Shaping a nanobody against a c-type cytochrome

The starting design is a nanobody (VHH) of 122 residues, set against a c-type cytochrome from Azoarcus taiwanensis. Residues are numbered sequentially along each chain, without an antibody numbering scheme.

Target sequence: MIAVGLSLPAAQAAEWLPTVFTFGASSAVAADIAKGEELAPRCVACHGAGGNSTIPKYPRLCGQHEEYLLKSMLAFRDGQRDDPEMAPQVMIYEDEDLAGLAAYFAAQKCE

Starting binder: QVQLQESGGGLVQAGGSLRLSCAASGSISRINSMGWYRQAPGKEREFVATINRKGITAYADSVKGRFTISRDNAKNTVYLQMNSLKPEDTAVYYCAVRARTGSYRLRSKKYWGQGTQVTVSS

Folding the sequences together gives this model.
Amino acid sequence: MIAVGLSLPAAQAAEWLPTVFTFGASSAVAADIAKGEELAPRCVACHGAGGNSTIPKYPRLCGQHEEYLLKSMLAFRDGQRDDPEMAPQVMIYEDEDLAGLAAYFAAQKCE
Amino acid sequence: QVQLQESGGGLVQAGGSLRLSCAASGSISRINSMGWYRQAPGKEREFVATINRKGITAYADSVKGRFTISRDNAKNTVYLQMNSLKPEDTAVYYCAVRARTGSYRLRSKKYWGQGTQVTVSS
């Protein structure tokens, strides 16, 4: 049985449909971005303000797909991606912190 | 479910050392990371150290160079070696593990130990 996100066909989620029951969640997205903005300064030395890195070895994060940013940070934190520079930066954060950072950088314009 | 058994707390003079241990049992195959948090009286719980399953570590700035986290994957046990202790390190120390849940909204959940008191006298 494959657990899948929203990108899967709706019929698959008869057990696996992205059926999310959320009550009173109208403000959650805005709060996530604000949390990400609060945490983002720790990322700037490598990834640049707003994720607009000018250092070739550090990828730009501005405008990147939110799901990819979150998946990548979780992978670093949990040891699925092995990087001694990036892993310690995200290992100190909770899921909500990483979700906020992903939303924040995804919303940034590359300049 | 994951159960956590902490040990090693106590009273120590400033400059001394303690070693905390936390053994995990239950659904241990889902554990991604293990770590330590602390809560001093009147303060919010704060991060101390964490270690992932590949052995990569992260520390709070206040403990870097003095504390060392390690894990024994065979025993599913995490350790915190605390050296050069200061009165400011006085707190209840909580073991925490992060384990997968399979939820679409959240990929993992943290499980907490009951806490062990560390008191550093001046």

The binder's CDR2 loop lies over the target's Gly79, Ala87, Pro88 and Met91, while Asn32 in CDR1 hydrogen-bonds to target Asp78. From CDR3, Arg98 forms salt bridges with target Glu94 and Asp95, Lys110 pairs with the same glutamate, and Ser108 hydrogen-bonds to the aspartate. In the framework, Tyr37 and Phe47 reach target Glu94 and Ile92, respectively.

All structures and changes in binding here are computed, and none has been confirmed by measurement. Every mutation is in the binder, and each mutant is built from and compared with the baseline, the best design so far.

1. Gain, loss or no change from isoleucine in place of Asn32 and phenylalanine in place of Asn52? A predicted loss. Ile32 still touches target Asp78 but cannot hydrogen-bond to it, and Phe52 meets target Met91 as the asparagine did. The binder shifts, making new polar contacts but breaking Arg98's salt bridge to target Asp95. Losing either amide could be responsible, and the starting design remains the baseline.

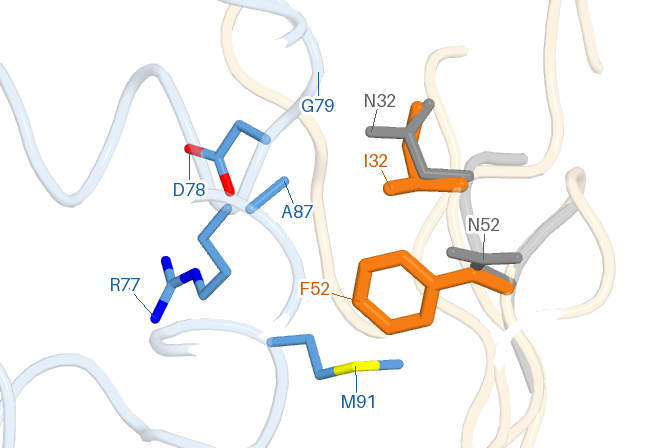
Phenylalanine in place of Asn52 and isoleucine in place of Asn32 near target Asp78 and Met91, with the old binder laid onto the new pose, old side chains gray, new ones orange and target residues blue. Dashes in these pictures mark polar contacts in a single prediction; the description keeps to bonds found in a majority of the models.

2. Do glutamate in place of Arg98 and tyrosine in place of Arg107 cost us anything in binding? Yes, a great deal of predicted binding is lost. Arg98 paired with target Glu94 and Asp95, and Arg107 rested on target Leu74. The mutant has no reliable placement, so its contacts are unknown, though an acid facing that acidic patch is a plausible cause. Neither mutation is kept.

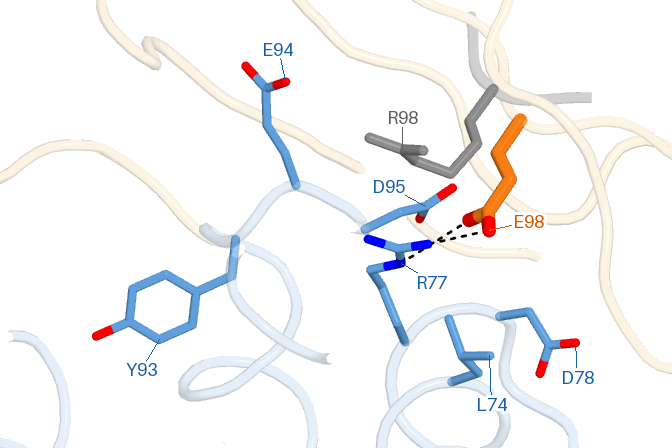
Glutamate in place of Arg98, with target Arg77, Glu94 and Asp95.

3. Which tag fits tryptophan in place of Lys54 with phenylalanine in place of Tyr104: better, worse or tie? A predicted tie. Position 54 trades contact with target Gly79 for contact with target Asp82, while position 104 has no lasting partner before or after. The binder moves and Arg98 lets go of target Asp95. A large ring seems tolerated at 54, but the baseline stands.

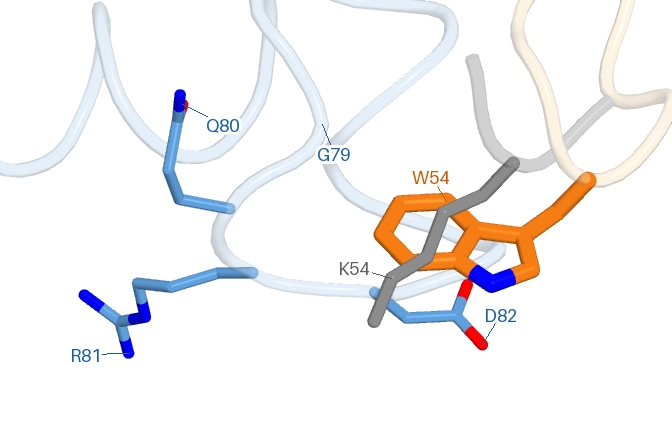
Tryptophan in place of Lys54, with target Gly79 and Asp82.

4. Do tyrosine in place of Ile56 and leucine in place of Arg107 strengthen binding? Yes, they are predicted to strengthen it. Ile56 touched target Ala87, Pro88 and Met91. Tyr56 instead spreads over the target loop at Asp82, Asp83 and Pro84, keeps Ala87 and hydrogen-bonds to Asp82. A flat ring with a polar tip plausibly suits a loop that mixes proline with acids. Leu107 gives up the arginine's contact with target Leu74, so the tyrosine is the likelier contributor, though it is not tested alone. Both mutations enter the baseline.

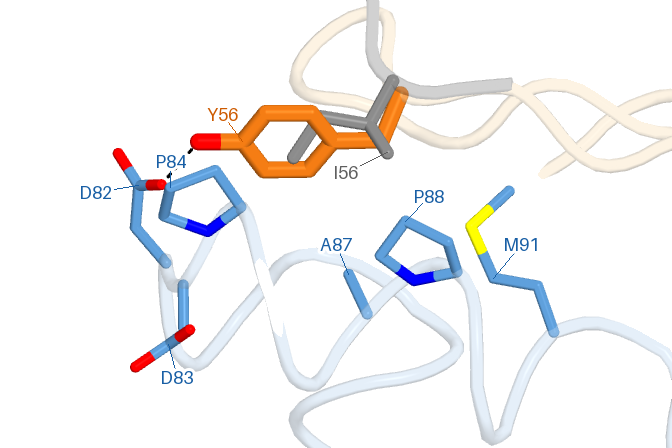
Tyrosine in place of Ile56, with target Asp82, Asp83, Pro84 and Ala87.

5. Is the mutant with glycine in place of Lys54 and arginine in place of Lys110 a stronger binder? No, it is predicted to be weaker. Arg110 preserves the salt bridge to target Glu94, but Gly54 only grazes target Gly79 and Asp82, which the lysine covered. That lost packing may outweigh a new hydrogen bond from binder Asn52 to the backbone of target Phe76. Both lysines stay.

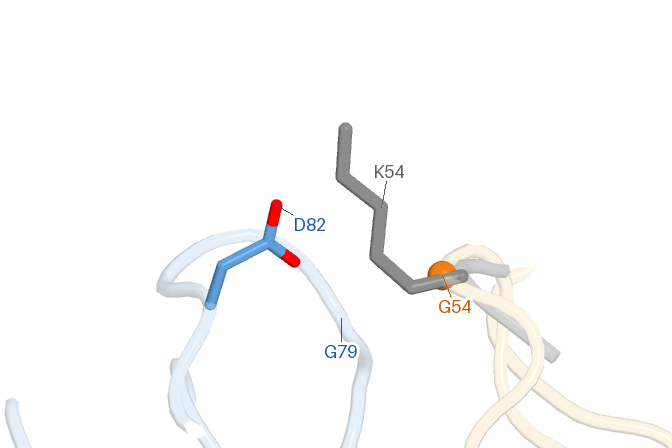
Glycine in place of Lys54, with target Gly79 and Asp82.

6. With glycine in place of Arg98 and asparagine in place of Leu107, would you expect a stronger or weaker binder? Weaker, by prediction. Gly98 has no side chain to reach target Glu94 and Asp95 or to lie against target Arg77. Asn107 merely brushes target Leu74, where the leucine had no stable contact. The missing salt bridges are the likelier explanation, and the mutant is set aside.

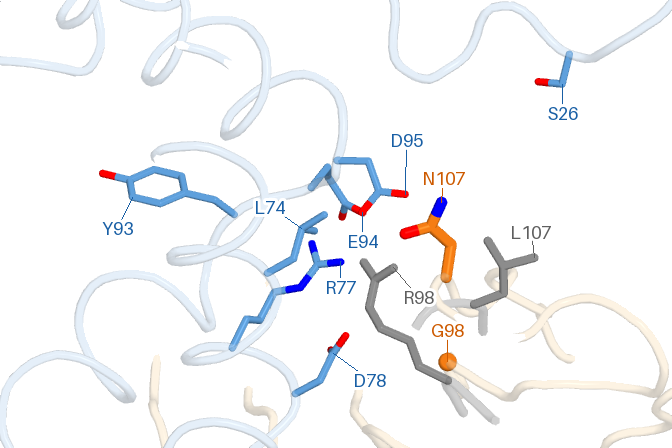
Glycine in place of Arg98 and asparagine in place of Leu107, with target Leu74, Arg77, Glu94 and Asp95.

7. Do tyrosine in place of Arg98 and phenylalanine in place of Tyr104 bring a gain, a loss or no change? A large predicted loss. Tyr98 still lies against target Arg77 and hydrogen-bonds to target Glu94, but a neutral ring cannot form salt bridges. Phe104 stays clear of the target, as the tyrosine did, and already appeared in a tie, so suspicion falls on position 98. The baseline is unchanged.

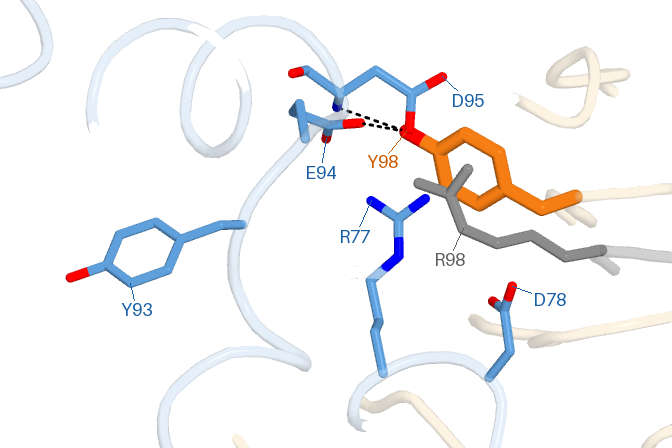
Tyrosine in place of Arg98, with target Arg77, Glu94 and Asp95.

8. Is there a binding cost to lysine in place of Arg98 and aspartate in place of Tyr104? Yes, some predicted binding is lost. Lys98 keeps the salt bridge to target Asp95 and still sits near the like-charged target Arg77, but it misses target Glu94. Position 104 again has no regular partner. Positive charge alone may fall short of what arginine's longer, forked side chain offers. Neither mutation goes forward.

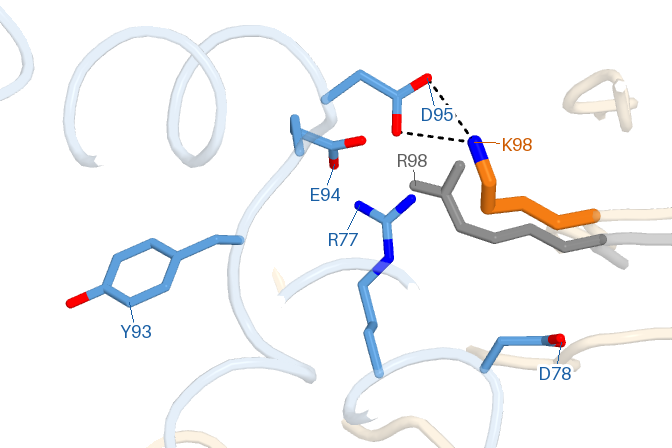
Lysine in place of Arg98, with target Arg77, Glu94 and Asp95.

9. Better, worse or tie for aspartate in place of Asn52 and leucine in place of Arg53? Far worse, as modelled. Asp52 keeps contact with target Met91 but leaves target Asp78, and Leu53 loses the arginine's faint touch on target Asp78, Gly79 and Gln80. Binder Tyr56 also loses its packing against target Asp82. Adding an acid while removing a base probably suits this aspartate-rich surface poorly. The mutant is dropped.

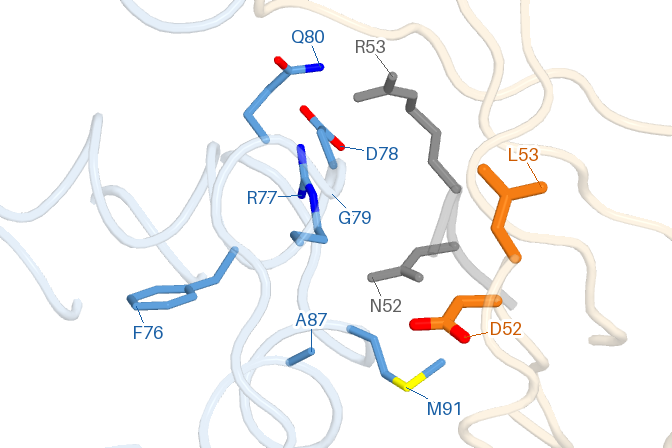
Aspartate in place of Asn52 and leucine in place of Arg53, with target Asp78, Gly79, Gln80 and Met91.

10. Does binding strengthen with leucine in place of Asn52 and asparagine in place of Arg53? No, predicted binding gets much weaker. Leu52 meets target Met91 but no longer target Asp78, and Asn53 loses the arginine's light contacts. No acid is added this time, which suggests that the amide at 52, the arginine at 53, or both have value of their own. Both original residues stay.

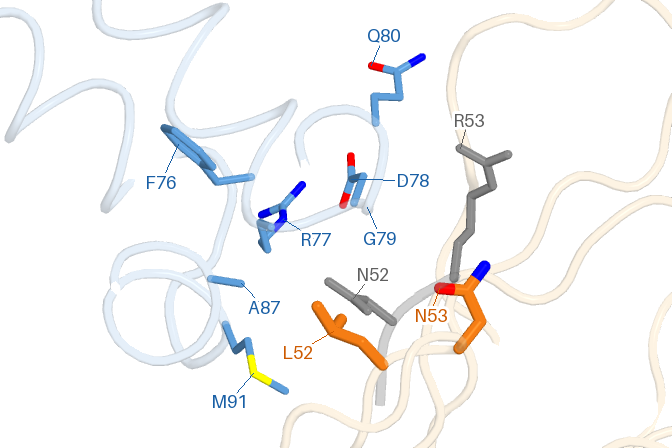
Leucine in place of Asn52 and asparagine in place of Arg53, with target Asp78, Gly79, Gln80 and Met91.

11. Do phenylalanine in place of Thr57 and asparagine in place of Arg98 make a stronger binder? No, a far weaker one is predicted. Thr57 only skimmed target Pro88 and Met91, whereas Arg98 paired with target Glu94 and Asp95. The modelled complex is too uncertain to show new contacts. A short, neutral residue at 98 would forfeit those salt bridges, although the bulky Phe57 may also interfere. The baseline holds.

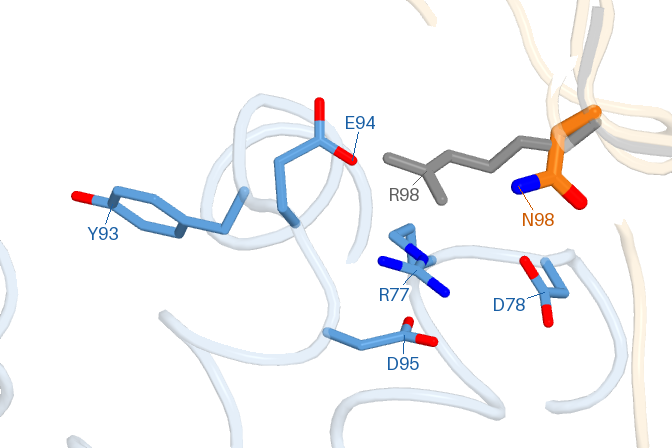
Asparagine in place of Arg98, with target Arg77, Glu94 and Asp95.

12. Would you call the mutant with leucine in place of Lys54 and aspartate in place of Ser103 stronger or weaker? Stronger, by prediction. Leu54 covers target Gly79 and Asp82 as the lysine did, suggesting that packing counts for more than charge here. Position 103 has no persistent contact in either form, yet its neighbors engage: binder Tyr104 settles against target Lys71 and Leu74, and binder Arg105 makes a backbone-to-backbone hydrogen bond with target Val29. Asp103 may reshape CDR3, but the credit cannot be divided. This mutant becomes the baseline.

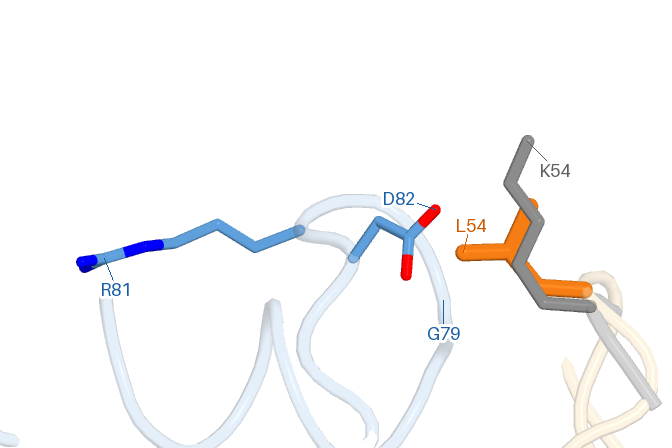
Leucine in place of Lys54, with target Gly79, Arg81 and Asp82.

13. Gain, loss or no change from tyrosine in place of Arg30 and arginine in place of Asn52? A large predicted loss. In the baseline, Arg30 just reaches target Gln80, while Asn52 hydrogen-bonds to the backbone of target Arg77 and touches target Met91. No trustworthy arrangement emerges for the mutant. A long, charged side chain may not fit the asparagine's site, but that is conjecture. Neither mutation is kept.

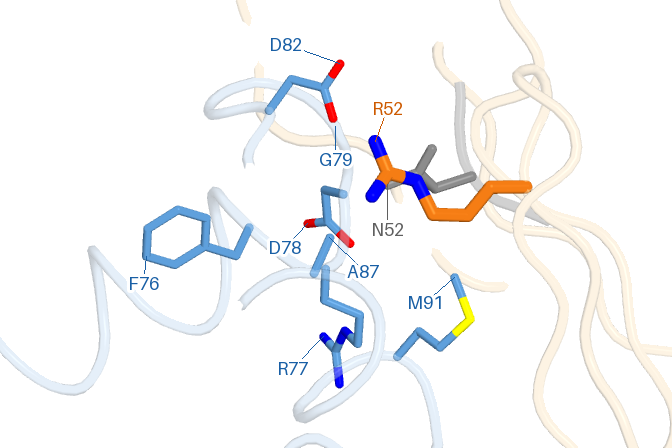
Arginine in place of Asn52, with target Phe76, Arg77 and Met91.

14. Do serine in place of Asn52 and glycine in place of Ser108 cost us any binding? Yes, a loss is predicted. Ser52 still meets target Met91 but lacks the bond to target Arg77's backbone, perhaps because it is too short. Gly108 loses the serine's hydrogen bonds to target Asp95. The binder shifts, and its Tyr104 and Arg105 release their recently gained contacts. The baseline stays.

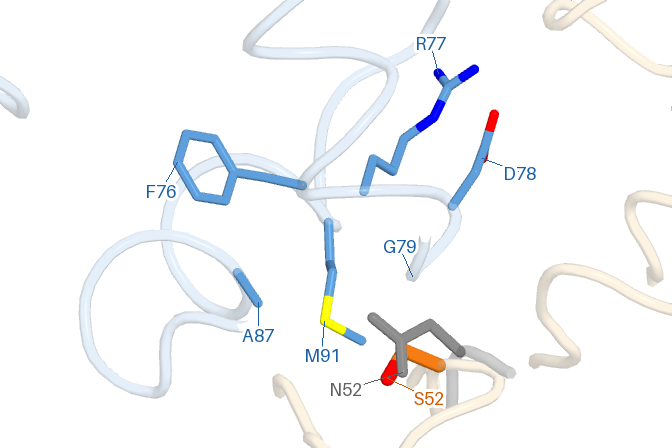
Serine in place of Asn52, with target Arg77 and Met91.

15. How would you tag isoleucine in place of Thr50 with phenylalanine in place of Tyr56: better, worse or tie? Worse, as computed. Ile50 touches target Met91 just as threonine did. Phe56 covers the same target residues as tyrosine but has no hydroxyl to bond with target Asp82. Binder Asn52 also loses its bond to the target backbone, and binder Tyr104 leaves target Lys71 and Leu74. The hydroxyl probably matters, though Ile50 could share the blame. Both mutations are discarded.

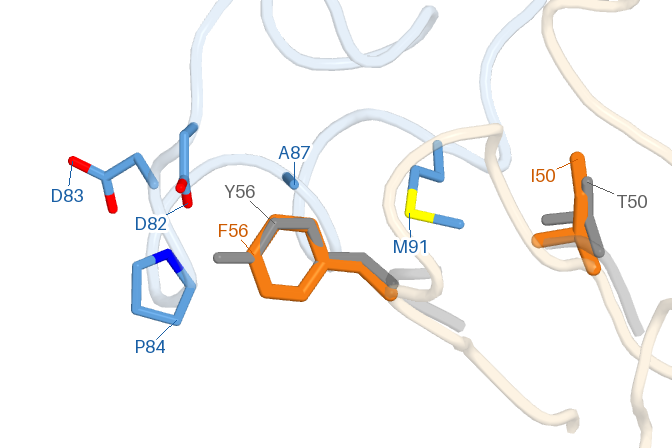
Phenylalanine in place of Tyr56 and isoleucine in place of Thr50, with target Asp82, Pro84 and Met91.

16. Do histidine in place of Arg98 and alanine in place of Ser108 strengthen binding? No, predicted binding gets weaker. His98, shorter and mostly uncharged, only brushes target Arg77 and makes no salt bridge, while Ala108 loses the hydrogen bonds to target Asp95. The binder repositions, its Asn32 bonding to target Asp78 as its Tyr104 and Arg105 lose contacts. A looser hold on the acidic patch is the likely cause, and the baseline remains.

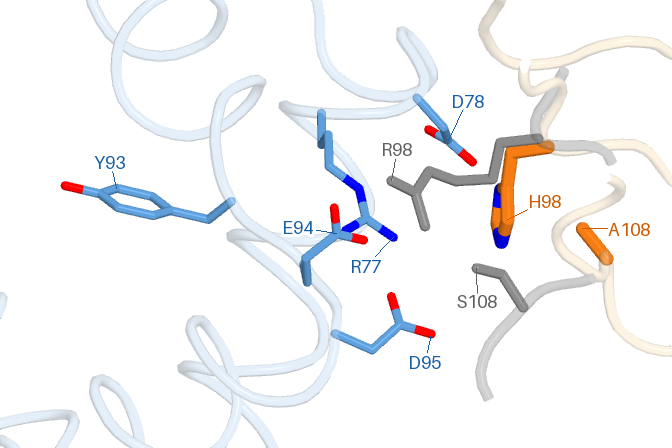
Histidine in place of Arg98 and alanine in place of Ser108, with target Arg77, Glu94 and Asp95.

17. Is the mutant with glutamine in place of Asn52 and serine in place of Leu107 a stronger binder? No, it is predicted to bind about as well. Gln52 hydrogen-bonds to the backbone of target Phe76 instead of Arg77 and touches target Gly79 and Met91, so a neutral amide may be what this site needs. Ser107 gives up the contacts leucine now makes with target Val29, Asp95 and Glu96, and binder Tyr104 and Arg105 lose theirs, at no evident net cost. The baseline is retained.

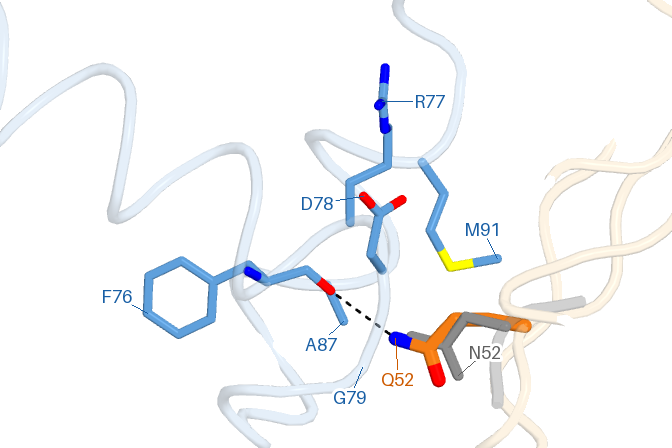
Glutamine in place of Asn52, with target Phe76, Gly79 and Met91.

18. Would glutamine in place of Arg30 and glycine in place of Ser108 give a stronger or weaker binder? Neither; predicted binding is comparable to before. Gln30 skims target Gln80 as the arginine did. Gly108 loses the bonds to target Asp95, and the contacts of binder Tyr104 and Arg105 lapse again. These interactions appear dispensable, which points to Ser52 as the likelier problem in mutant 14. Nothing is carried forward.

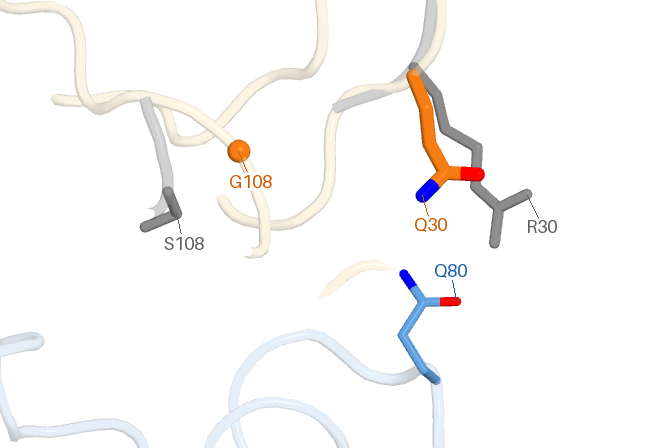
Glycine in place of Ser108 and glutamine in place of Arg30, with target Gln80 drawn and the old binder laid onto the new pose.

19. Do threonine in place of Ser33 and glycine in place of Leu106 bring a gain, a loss or no change? A predicted gain. Ser33 had no lasting contact, whereas Thr33, larger by a methyl group, rests against target Arg77 and Asp78. Gly106 gives up leucine's contact with target Ala28 and only grazes target Leu74 and Asp78, but binder Leu107 now lies against target Leu74. Binder Tyr104 and Arg105 lose their earlier contacts. Added packing at 33 and a more flexible CDR3 could each help, and both mutations are kept.

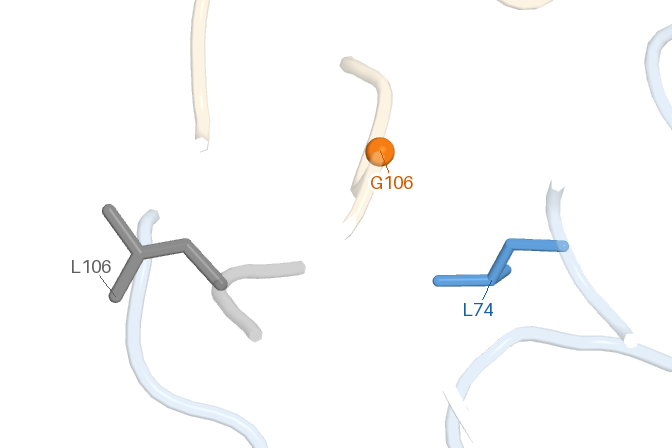
Glycine in place of Leu106, with target Leu74 and the old binder laid onto the new pose.

Mutant 19 is the best design overall, with a confidently modelled interface and far better predicted binding than the start. It carries Thr33, Leu54, Tyr56, Asp103, Gly106 and Leu107.

Final binder: QVQLQESGGGLVQAGGSLRLSCAASGSISRINTMGWYRQAPGKEREFVATINRLGYTAYADSVKGRFTISRDNAKNTVYLQMNSLKPEDTAVYYCAVRARTGDYRGLSKKYWGQGTQVTVSS

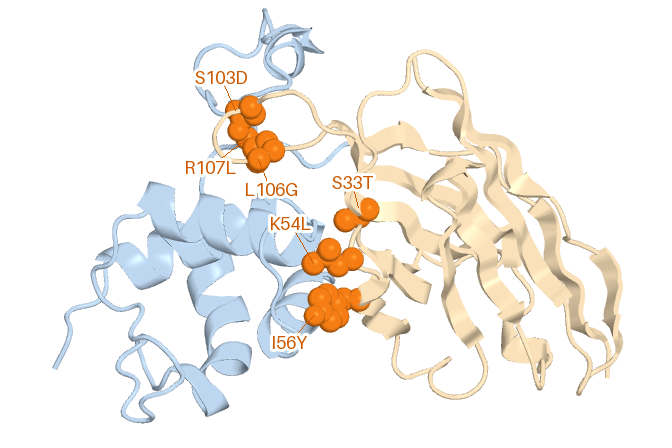
The whole final complex, with the target pale blue, the binder pale orange and side chains that differ from the start as orange spheres.

Because the mutations come in pairs, the preferences of single positions are inferences. The predictions favor arginine at binder position 98, facing target Glu94 and Asp95 despite the nearby target Arg77. Every mutant that replaces it fares worse, even with lysine. In the final model it pairs with Glu94, as does binder Lys110.

In CDR2, the predictions favor a neutral amide at 52 to hydrogen-bond with the target backbone at Phe76 and Arg77, beside target Met91. They favor leucine at 54 over target Gly79 and Asp82, and tyrosine at 56, its ring on the target's Asp82 to Pro84 loop and its hydroxyl bonded to Asp82. Threonine at 33 against target Arg77 and Asp78, and glycine at 106 beside a Leu107 that reaches target Leu74, also accompany better predicted binding.

The changes to avoid, by these predictions, are replacing Arg98, putting a charged, hydrophobic or very short side chain at 52, stripping 54 down to glycine and removing the hydroxyl at 56. Arg53 is safest left alone, while binder positions 104 and 108 appear more forgiving.